How can a small protein cover both an exposed strand edge, which offers backbone hydrogen bonds, and the neighbouring helix, where greasy side chains lie among polar amides? That is the problem this site on 50S ribosomal protein L6, from the Microgenomates group, poses to a 77-residue minibinder. All structures and outcomes here are computed predictions, not experimental measurements.

Target sequence: MITLFNLVKGVTVGWTRTLELAGVGFRATVVNMNLVLTVGFSHEVTIAPPTGITFTIAEGKIVVTGIDKQLVGQVAANIRNVKKPEPYKGKGIKYLGEHIRKKAGKSAKAIGGAASTGAAK

Starting binder: GGFGGFVITFKNMPPEEMIEIARNIADSMLERGYDEDALRMLERSMERMSPRQRAEVEPHFRALMRRVRRRIRRRHQ

Modelled complex:
């Protein structure tokens, strides 16, 4: 259960979301406050943080920090969507502790499409 | 916009890879209701490209932006 302490912590010290890299040769660094990703494309992808977000690297993991919980979550989701985990090899960017399974019912369309389209109407 | 400058920079990347990444991120933002910010992200990311890179991806980025603008208009109904 997410505790009341975690919610209060977001107001006083900020919210974090941690992402890990799965794949040989995949890495992330921070250069001039920008996140630089080496994740299997022919060249690096560089992401500038939006206002209120800080990127850091801890033990090879990407840490997204900010005072706005929804913005932190959104930025973390955007980073993950640069290279979503592959169903067979599991290579990609995933949330800390996320387990990737090969299931037909877990399409992004089933989850994201219903939430974003249906809720707006 | 609400994001305050989420921008992707691509270096020496084939247009197919640039388009794939931009589409995935834009779709993620649309799923979460950040339609205006997705539009801004696509525009700002193109502005950071060389003229050569932009020419290769601009029709595809513009198509994505057109889709996003259509969603924004429906939301104002």
């Amino acid at each position: 259960m997410i505790t009341l302490f975690n919610l209060v912590k977001g107001v006083t010290v900020g919210w974090t979301r941690t992402l890990e890299l799965a794949g040989v040769g995949f890495r992330a660094t921070v250069v001039n406050m920008n996140l630089v990703l080496t994740v299997g494309f022919s060249h690096e992808v560089t992401i500038a943080p939006p206002t209120g977000i800080t990127f850091t690297i801890a033990e090879g993991k990407i840490v997204v920090t900010g005072i706005d919980k929804q913005l932190v979550g959104q930025v973390a989701a955007n980073i993950r969507n640069v290279k979503k985990p592959e169903p067979y090899k599991g290579k990609g960017i995933k949330y800390l502790g996320e387990h990737i399974r090969k299931k037909a019912g877990k399409s992004a369309k089933a989850i994201g499409g219903a939430a974003s389209t249906g809720a707006a109407k | 916009g609400g994001f305050g400058g989420f921008v992707i920079t691509f270096k020496n990347m084939p247009p197919e890879e640039m388009i794939e990444i931009a589409r995935n991120i834009a779709d993620s933002m649309l799923e979460r209701g950040y339609d205006e910010d997705a539009l801004r992200m696509l525009e700002r990311s193109m502005e950071r490209m060389s003229p050569r890179q932009r020419a290769e991806v601009e029709p595809h980025f513009r198509a994505l932006m057109r889709r996003v603008r259509r969603r924004i208009r429906r939301r104002h109904q």

Every replacement is made in the binder, and each trial is built on and compared with the running best, initially the starting design.

## Trial 1: M13->R

Q: The binder's loop residue M13 rests against the target's F41 and V45. Might the M13->R variant be expected to bind more poorly?

A: Yes, much poorer binding is expected, and the replacement is dropped. No reliable bound arrangement emerges. A likely reason is that arginine brings a charge to a nonpolar patch, where little repays the cost of shedding water.

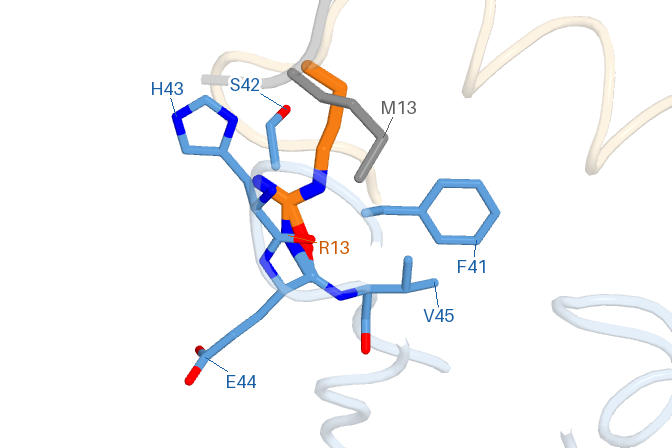
M13->R beside target residues F41 to V45, with the old side chain gray, the new one orange and the target's residues blue. Dashes in these pictures mark polar contacts in a single prediction; some don't hold up in repeat predictions, and the text doesn't count them.

## Trial 2: F3->M + F6->D + E20->D + L30->F

Q: In the binder's opening loop, F3 touches target L71, Q74 and V75, and F6 touches target I47, P50, V75 and N78. In its first helix, E20 grazes target F41, while L30 has no lasting contact. What does F3->M + F6->D + E20->D + L30->F do to binding?

A: It greatly weakens predicted binding, so the starting design stays. The binder can no longer be placed with confidence. Aspartate at position 6, facing a largely hydrophobic surface, is a plausible culprit, but its effect is not isolated.

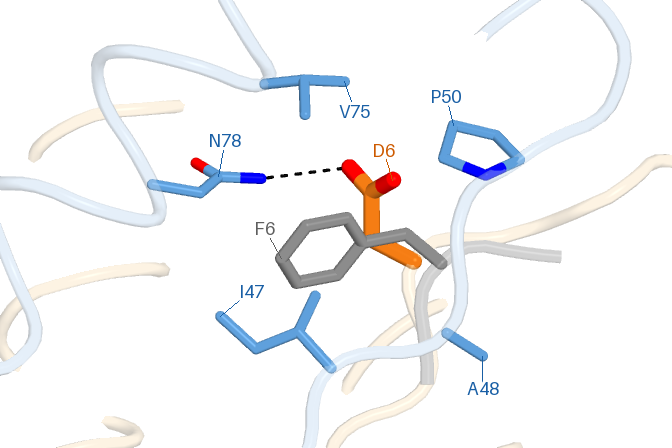
F6->D with target I47, A48, P50, V75 and N78.

## Trial 3: F3->P + G4->S + S28->G + R32->M

Q: Binder F3 lies on target L71, Q74 and V75, and its neighbour G4 brushes target P50 and T51. On the binder's first helix, S28 hydrogen-bonds to target N81 and R32 leans on target Q74. What is the binding consequence of F3->P + G4->S + S28->G + R32->M?

A: Essentially unaltered binding is predicted, and the set is not kept. Position 3 loses its contacts and position 28 its hydrogen bond, but binder M32 reaches target Q74 and A77, and binder Y34 engages target Q70. Gains may offset losses.

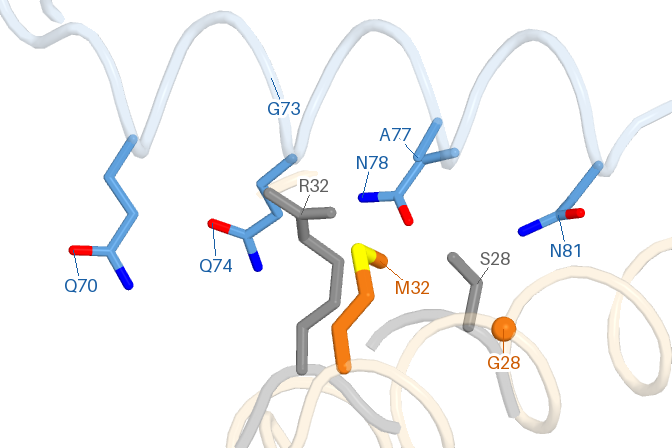
R32->M + S28->G with target Q70, Q74, A77 and N81.

## Trial 4: I8->Y

Q: I8, on the binder's strand, only skims target V45 and T46. Should I worry that I8->Y might harm binding?

A: Yes, binding is predicted to worsen, so isoleucine stays. Tyrosine makes only glancing contact with target T46 and I47, and binder F6 loses touch with target P50. The bulkier ring may disturb nearby packing.

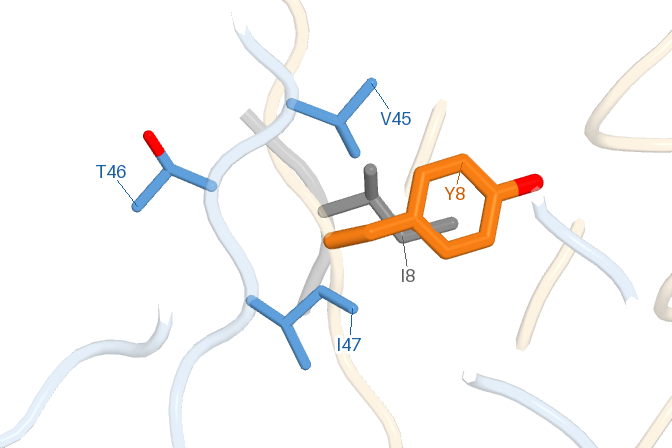
I8->Y with target V45, T46 and I47.

## Trial 5: V7->A

Q: The binder's strand residue V7 pairs its backbone with that of target A48. How does V7->A affect affinity?

A: Predicted affinity increases, and this variant becomes the running best. Alanine keeps the same backbone hydrogen bond, which requires no particular side chain. The contacts do not explain the gain.

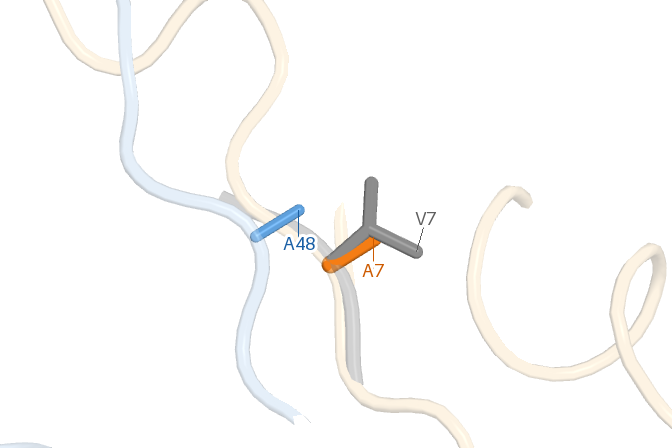
V7->A with target A48.

## Trial 6: F3->P + F6->V + T9->F + S28->N

Q: In the binder's loop, F3 meets target L71, Q74 and V75, and F6 meets target I47, P50 and N78. Its strand residue T9 pairs with target T46, and its helix residue S28 now bonds to target Q74. Would F3->P + F6->V + T9->F + S28->N likely compromise the binder's hold?

A: Yes, a looser hold is predicted, and the set is discarded. All four new residues touch the target, but binder P3 now lies on target T51, away from the helix. Binder G4 loses its hydrogen bonds to that threonine, and binder R32 leaves target Q74. A rearranged opening loop may be responsible, though no single replacement can be blamed.

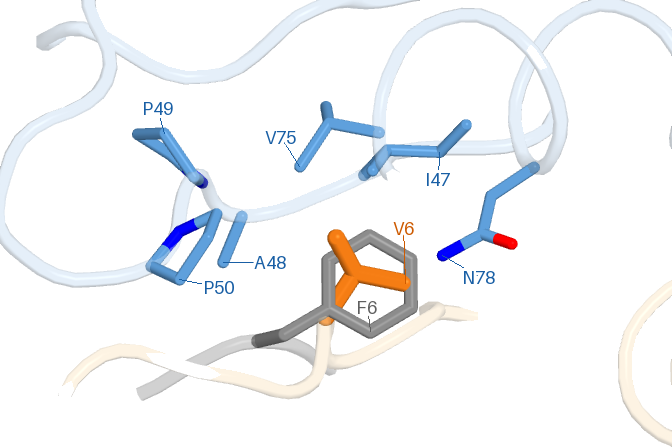
F6->V with target I47, P50, V75 and N78.

## Trial 7: G1->P

Q: G1, at the binder's amino terminus, makes no persistent contact with the target. Might G1->P be expected to give poorer binding?

A: No, binding is expected to be similar, and glycine stays. Proline also remains free of the target, which probably explains the tolerance. New contacts from binder E20 to target F41 and binder I25 to target N81 bring no evident benefit.

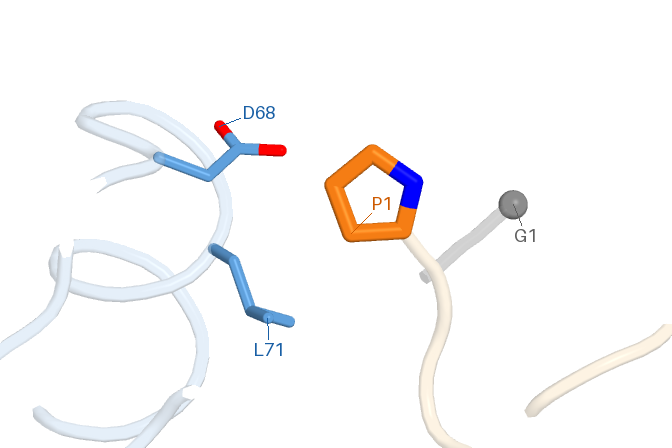
G1->P near target D68 and L71, with the old binder laid onto the new pose.

## Trial 8: G5->V + K11->T + P14->N + I25->S

Q: The binder's loop residues G5 and P14 lightly touch target A48 to P50 and target S42, respectively. Its strand residue K11 grazes target H43 and E44, and its helix residue I25 sits against target N78. What does G5->V + K11->T + P14->N + I25->S do to binding?

A: It sharply weakens modelled binding, and none of these is kept. No dependable complex is obtained. Serine may remove hydrophobic support from the helix, or valine may forbid a loop shape open to glycine, but the trial cannot separate these causes.

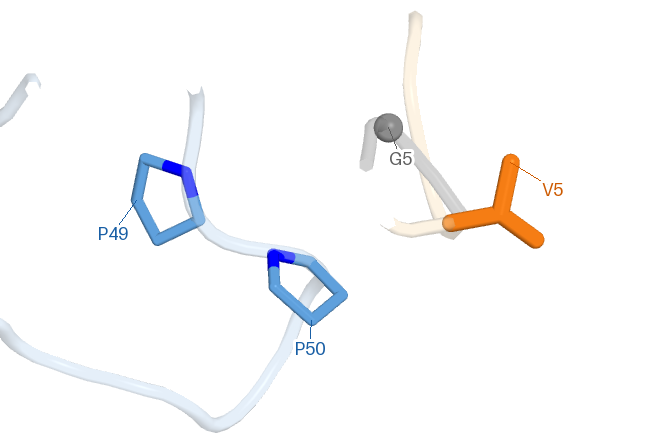
G5->V with target P49 and P50.

## Trial 9: T9->L

Q: T9, midway along the binder's strand, shares a backbone hydrogen bond with target T46. What is the binding consequence of T9->L?

A: Predicted binding is about the same, so threonine stays. Leucine preserves the bond and adds side-chain contact with target T46, while binder I8 settles against target I47. Backbone pairing appears to matter more here than extra packing.

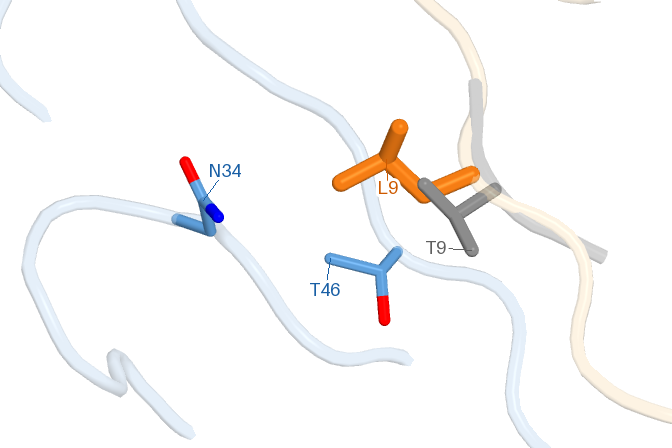
T9->L with target N34 and T46.

## Trial 10: M13->V

Q: The binder's loop residue M13 still lies against target F41 and V45. Is there reason to fear that M13->V will wreck binding?

A: No, it is predicted to enhance binding, and the variant becomes the running best. Valine rests on target H43. Binder F10 now covers target V45, binder K11 pairs its backbone with target E44, and binder F3 reaches target P50. In exchange, binder N12 lets go of target H43, and binder E17 of target F41. A compact, uncharged side chain may let the strand pairing extend, where the long, charged arginine does not fit.

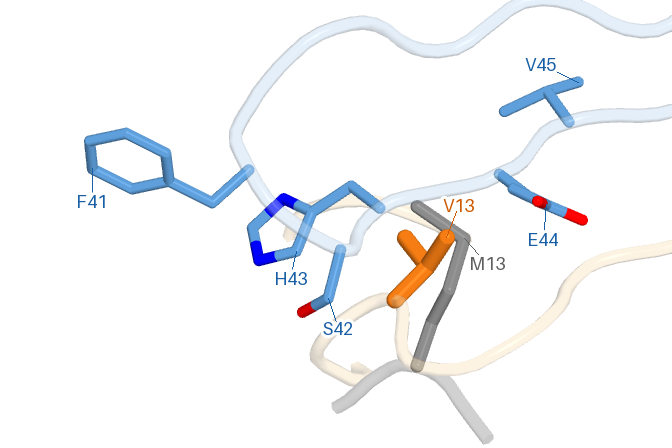
M13->V with target residues F41 to V45.

## Trial 11: F3->M + A7->Y + A26->V + F61->W

Q: The binder's loop residue F3 touches target P50, L71, Q74 and V75, and its strand residue A7 pairs with target A48. A26 and F61, in its first and third helices, have no regular target contact. How does F3->M + A7->Y + A26->V + F61->W affect affinity?

A: Computed affinity increases, and all four replacements enter the running best. Binder M3 keeps only target P50 and L71, while binder Y7 adds packing against target A48 to its backbone bond. Binder I8 gains contact with target I47, and binder N12 regains its hydrogen bond to target H43. Closer strand packing may help, as may changes within the binder, but the credit cannot be assigned.

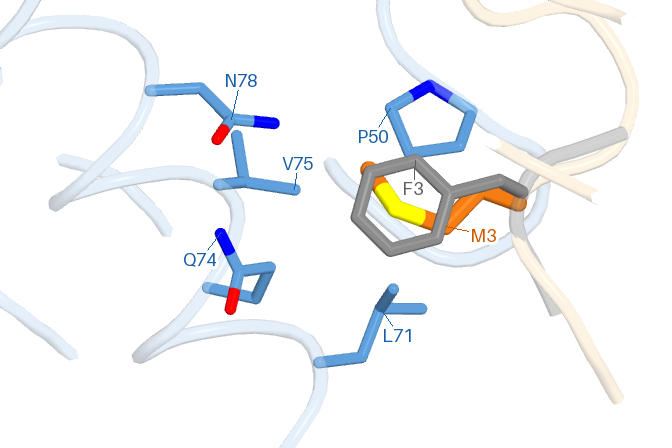
F3->M with target P50, L71, Q74, V75 and N78.

## Trial 12: I8->K

Q: The binder's strand residue I8 now nestles against target I47. Would I8->K likely compromise the hold?

A: Yes, a far weaker hold is predicted, and isoleucine is retained. The variant has no trustworthy placement on the target. Lysine probably puts a charge into a hydrophobic seam. Together with the tyrosine result, this suggests a preference for a nonpolar side chain of moderate size.

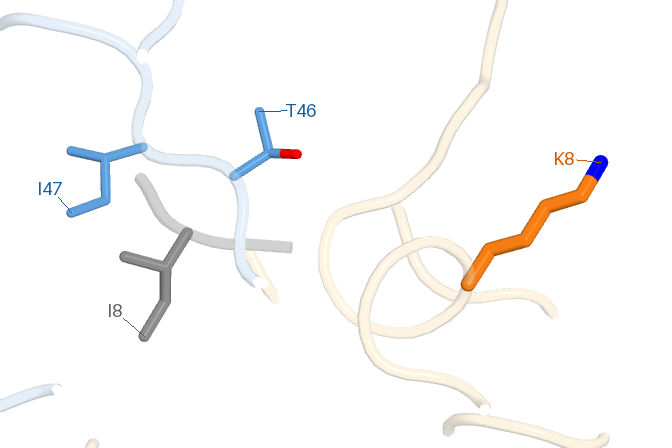
I8->K near target T46 and I47, with the variant laid onto the earlier design's pose.

## Trial 13: F6->A

Q: The binder's loop residue F6 spans target I47, P50 and N78. Might the F6->A variant be expected to bind more poorly?

A: No, similar binding is expected, and the running best is unchanged. Alanine keeps only target P50, while binder M3 picks up target V75, perhaps in compensation. The ring seems dispensable in this design, so its loss alone may not explain the earlier sets containing F6->D or F6->V.

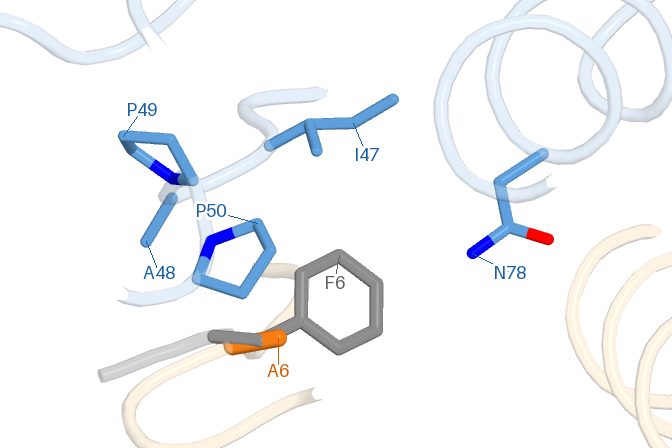
F6->A with target I47, A48, P49, P50 and N78.

## Trial 14: K11->E

Q: K11, at the end of the binder's strand, pairs its backbone with target E44 and also lies against that residue. What does K11->E do to binding?

A: Nothing notable; predicted binding holds steady, and lysine stays. Glutamate loses the packing but keeps the backbone bond. Tolerance of a reversed charge suggests that attraction to target E44 contributes little.

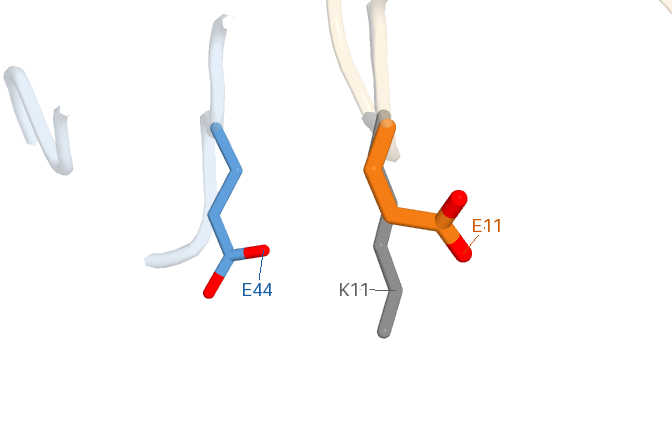
K11->E with target E44.

## Trial 15: K11->M

Q: With binder K11 still bonded to and resting on target E44, what is the binding consequence of K11->M?

A: Modelled binding is essentially unaltered, and the replacement is not adopted. Methionine retains both contacts, although binder N12 loses its bond to target H43. Positive, negative and neutral side chains fare alike, which points to the backbone as this position's main contribution.

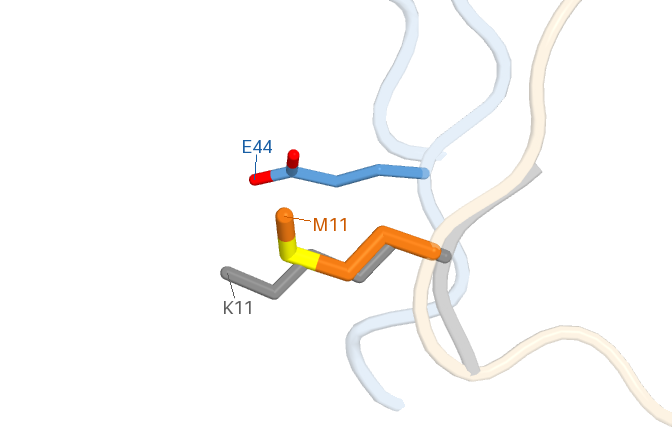
K11->M with target E44.

## Trial 16: N12->Y

Q: The binder's loop residue N12 hydrogen-bonds to the backbone of target S42 and, through its own backbone, to target H43. Should I worry that N12->Y might spoil binding?

A: No, it is predicted to leave binding much as it is, and asparagine stays. Tyrosine gives up both bonds and lies against target S42. The packing may compensate, or the bonds may be worth little because water can replace them.

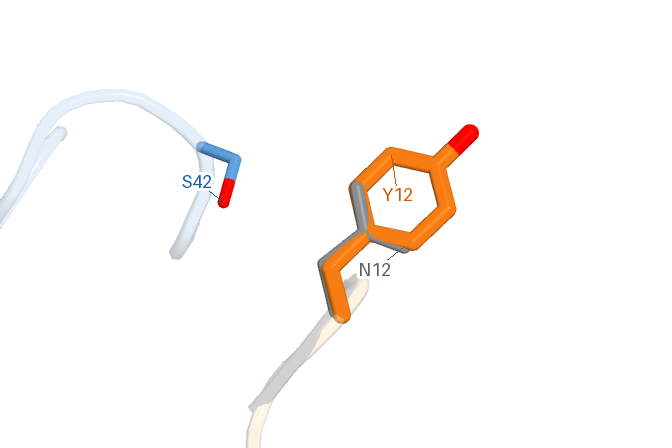
N12->Y with target S42.

## The overall best design

The overall best comes from trial 11 and is predicted to bind far better than the start. Its net changes are F3->M + V7->Y + M13->V + A26->V + F61->W, with position 7 passing through alanine.

Final binder: GGMGGFYITFKNVPPEEMIEIARNIVDSMLERGYDEDALRMLERSMERMSPRQRAEVEPHWRALMRRVRRRIRRRHQ

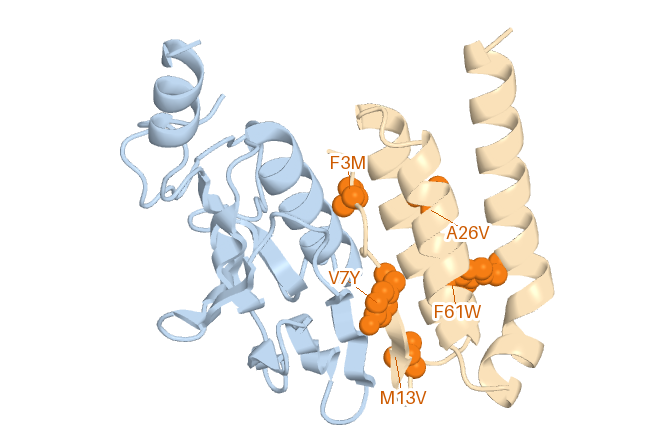
The whole final complex, with the target pale blue, the binder pale orange and the side chains that differ from the start as orange spheres.

## What this target wants

The predictions favor a binder strand whose positions 7, 9 and 11 pair their backbones with target A48, T46 and E44, with binder G4 adding bonds to target T51. Side chains at those strand positions can vary: alanine and tyrosine both appear in improved designs at 7, leucine is tolerated at 9, and charge matters little at 11.

Nearby positions are more selective. The predictions favor isoleucine at binder position 8, against target I47, and a compact valine at 13, against target H43, with binder F10 covering target V45. The binder's I21, N24, I25, S28, M29, R32 and Y34 line the target helix from Q70 to V82, although none is tested alone. Binder positions 3 and 6 offer nonpolar contact around target P50, and neither appears to need an aromatic ring.

The predictions argue against arginine at binder position 13 and lysine or tyrosine at 8. Aspartate at 6, valine at 5 and serine at 25 also merit caution, though the evidence against them comes only from combined replacements.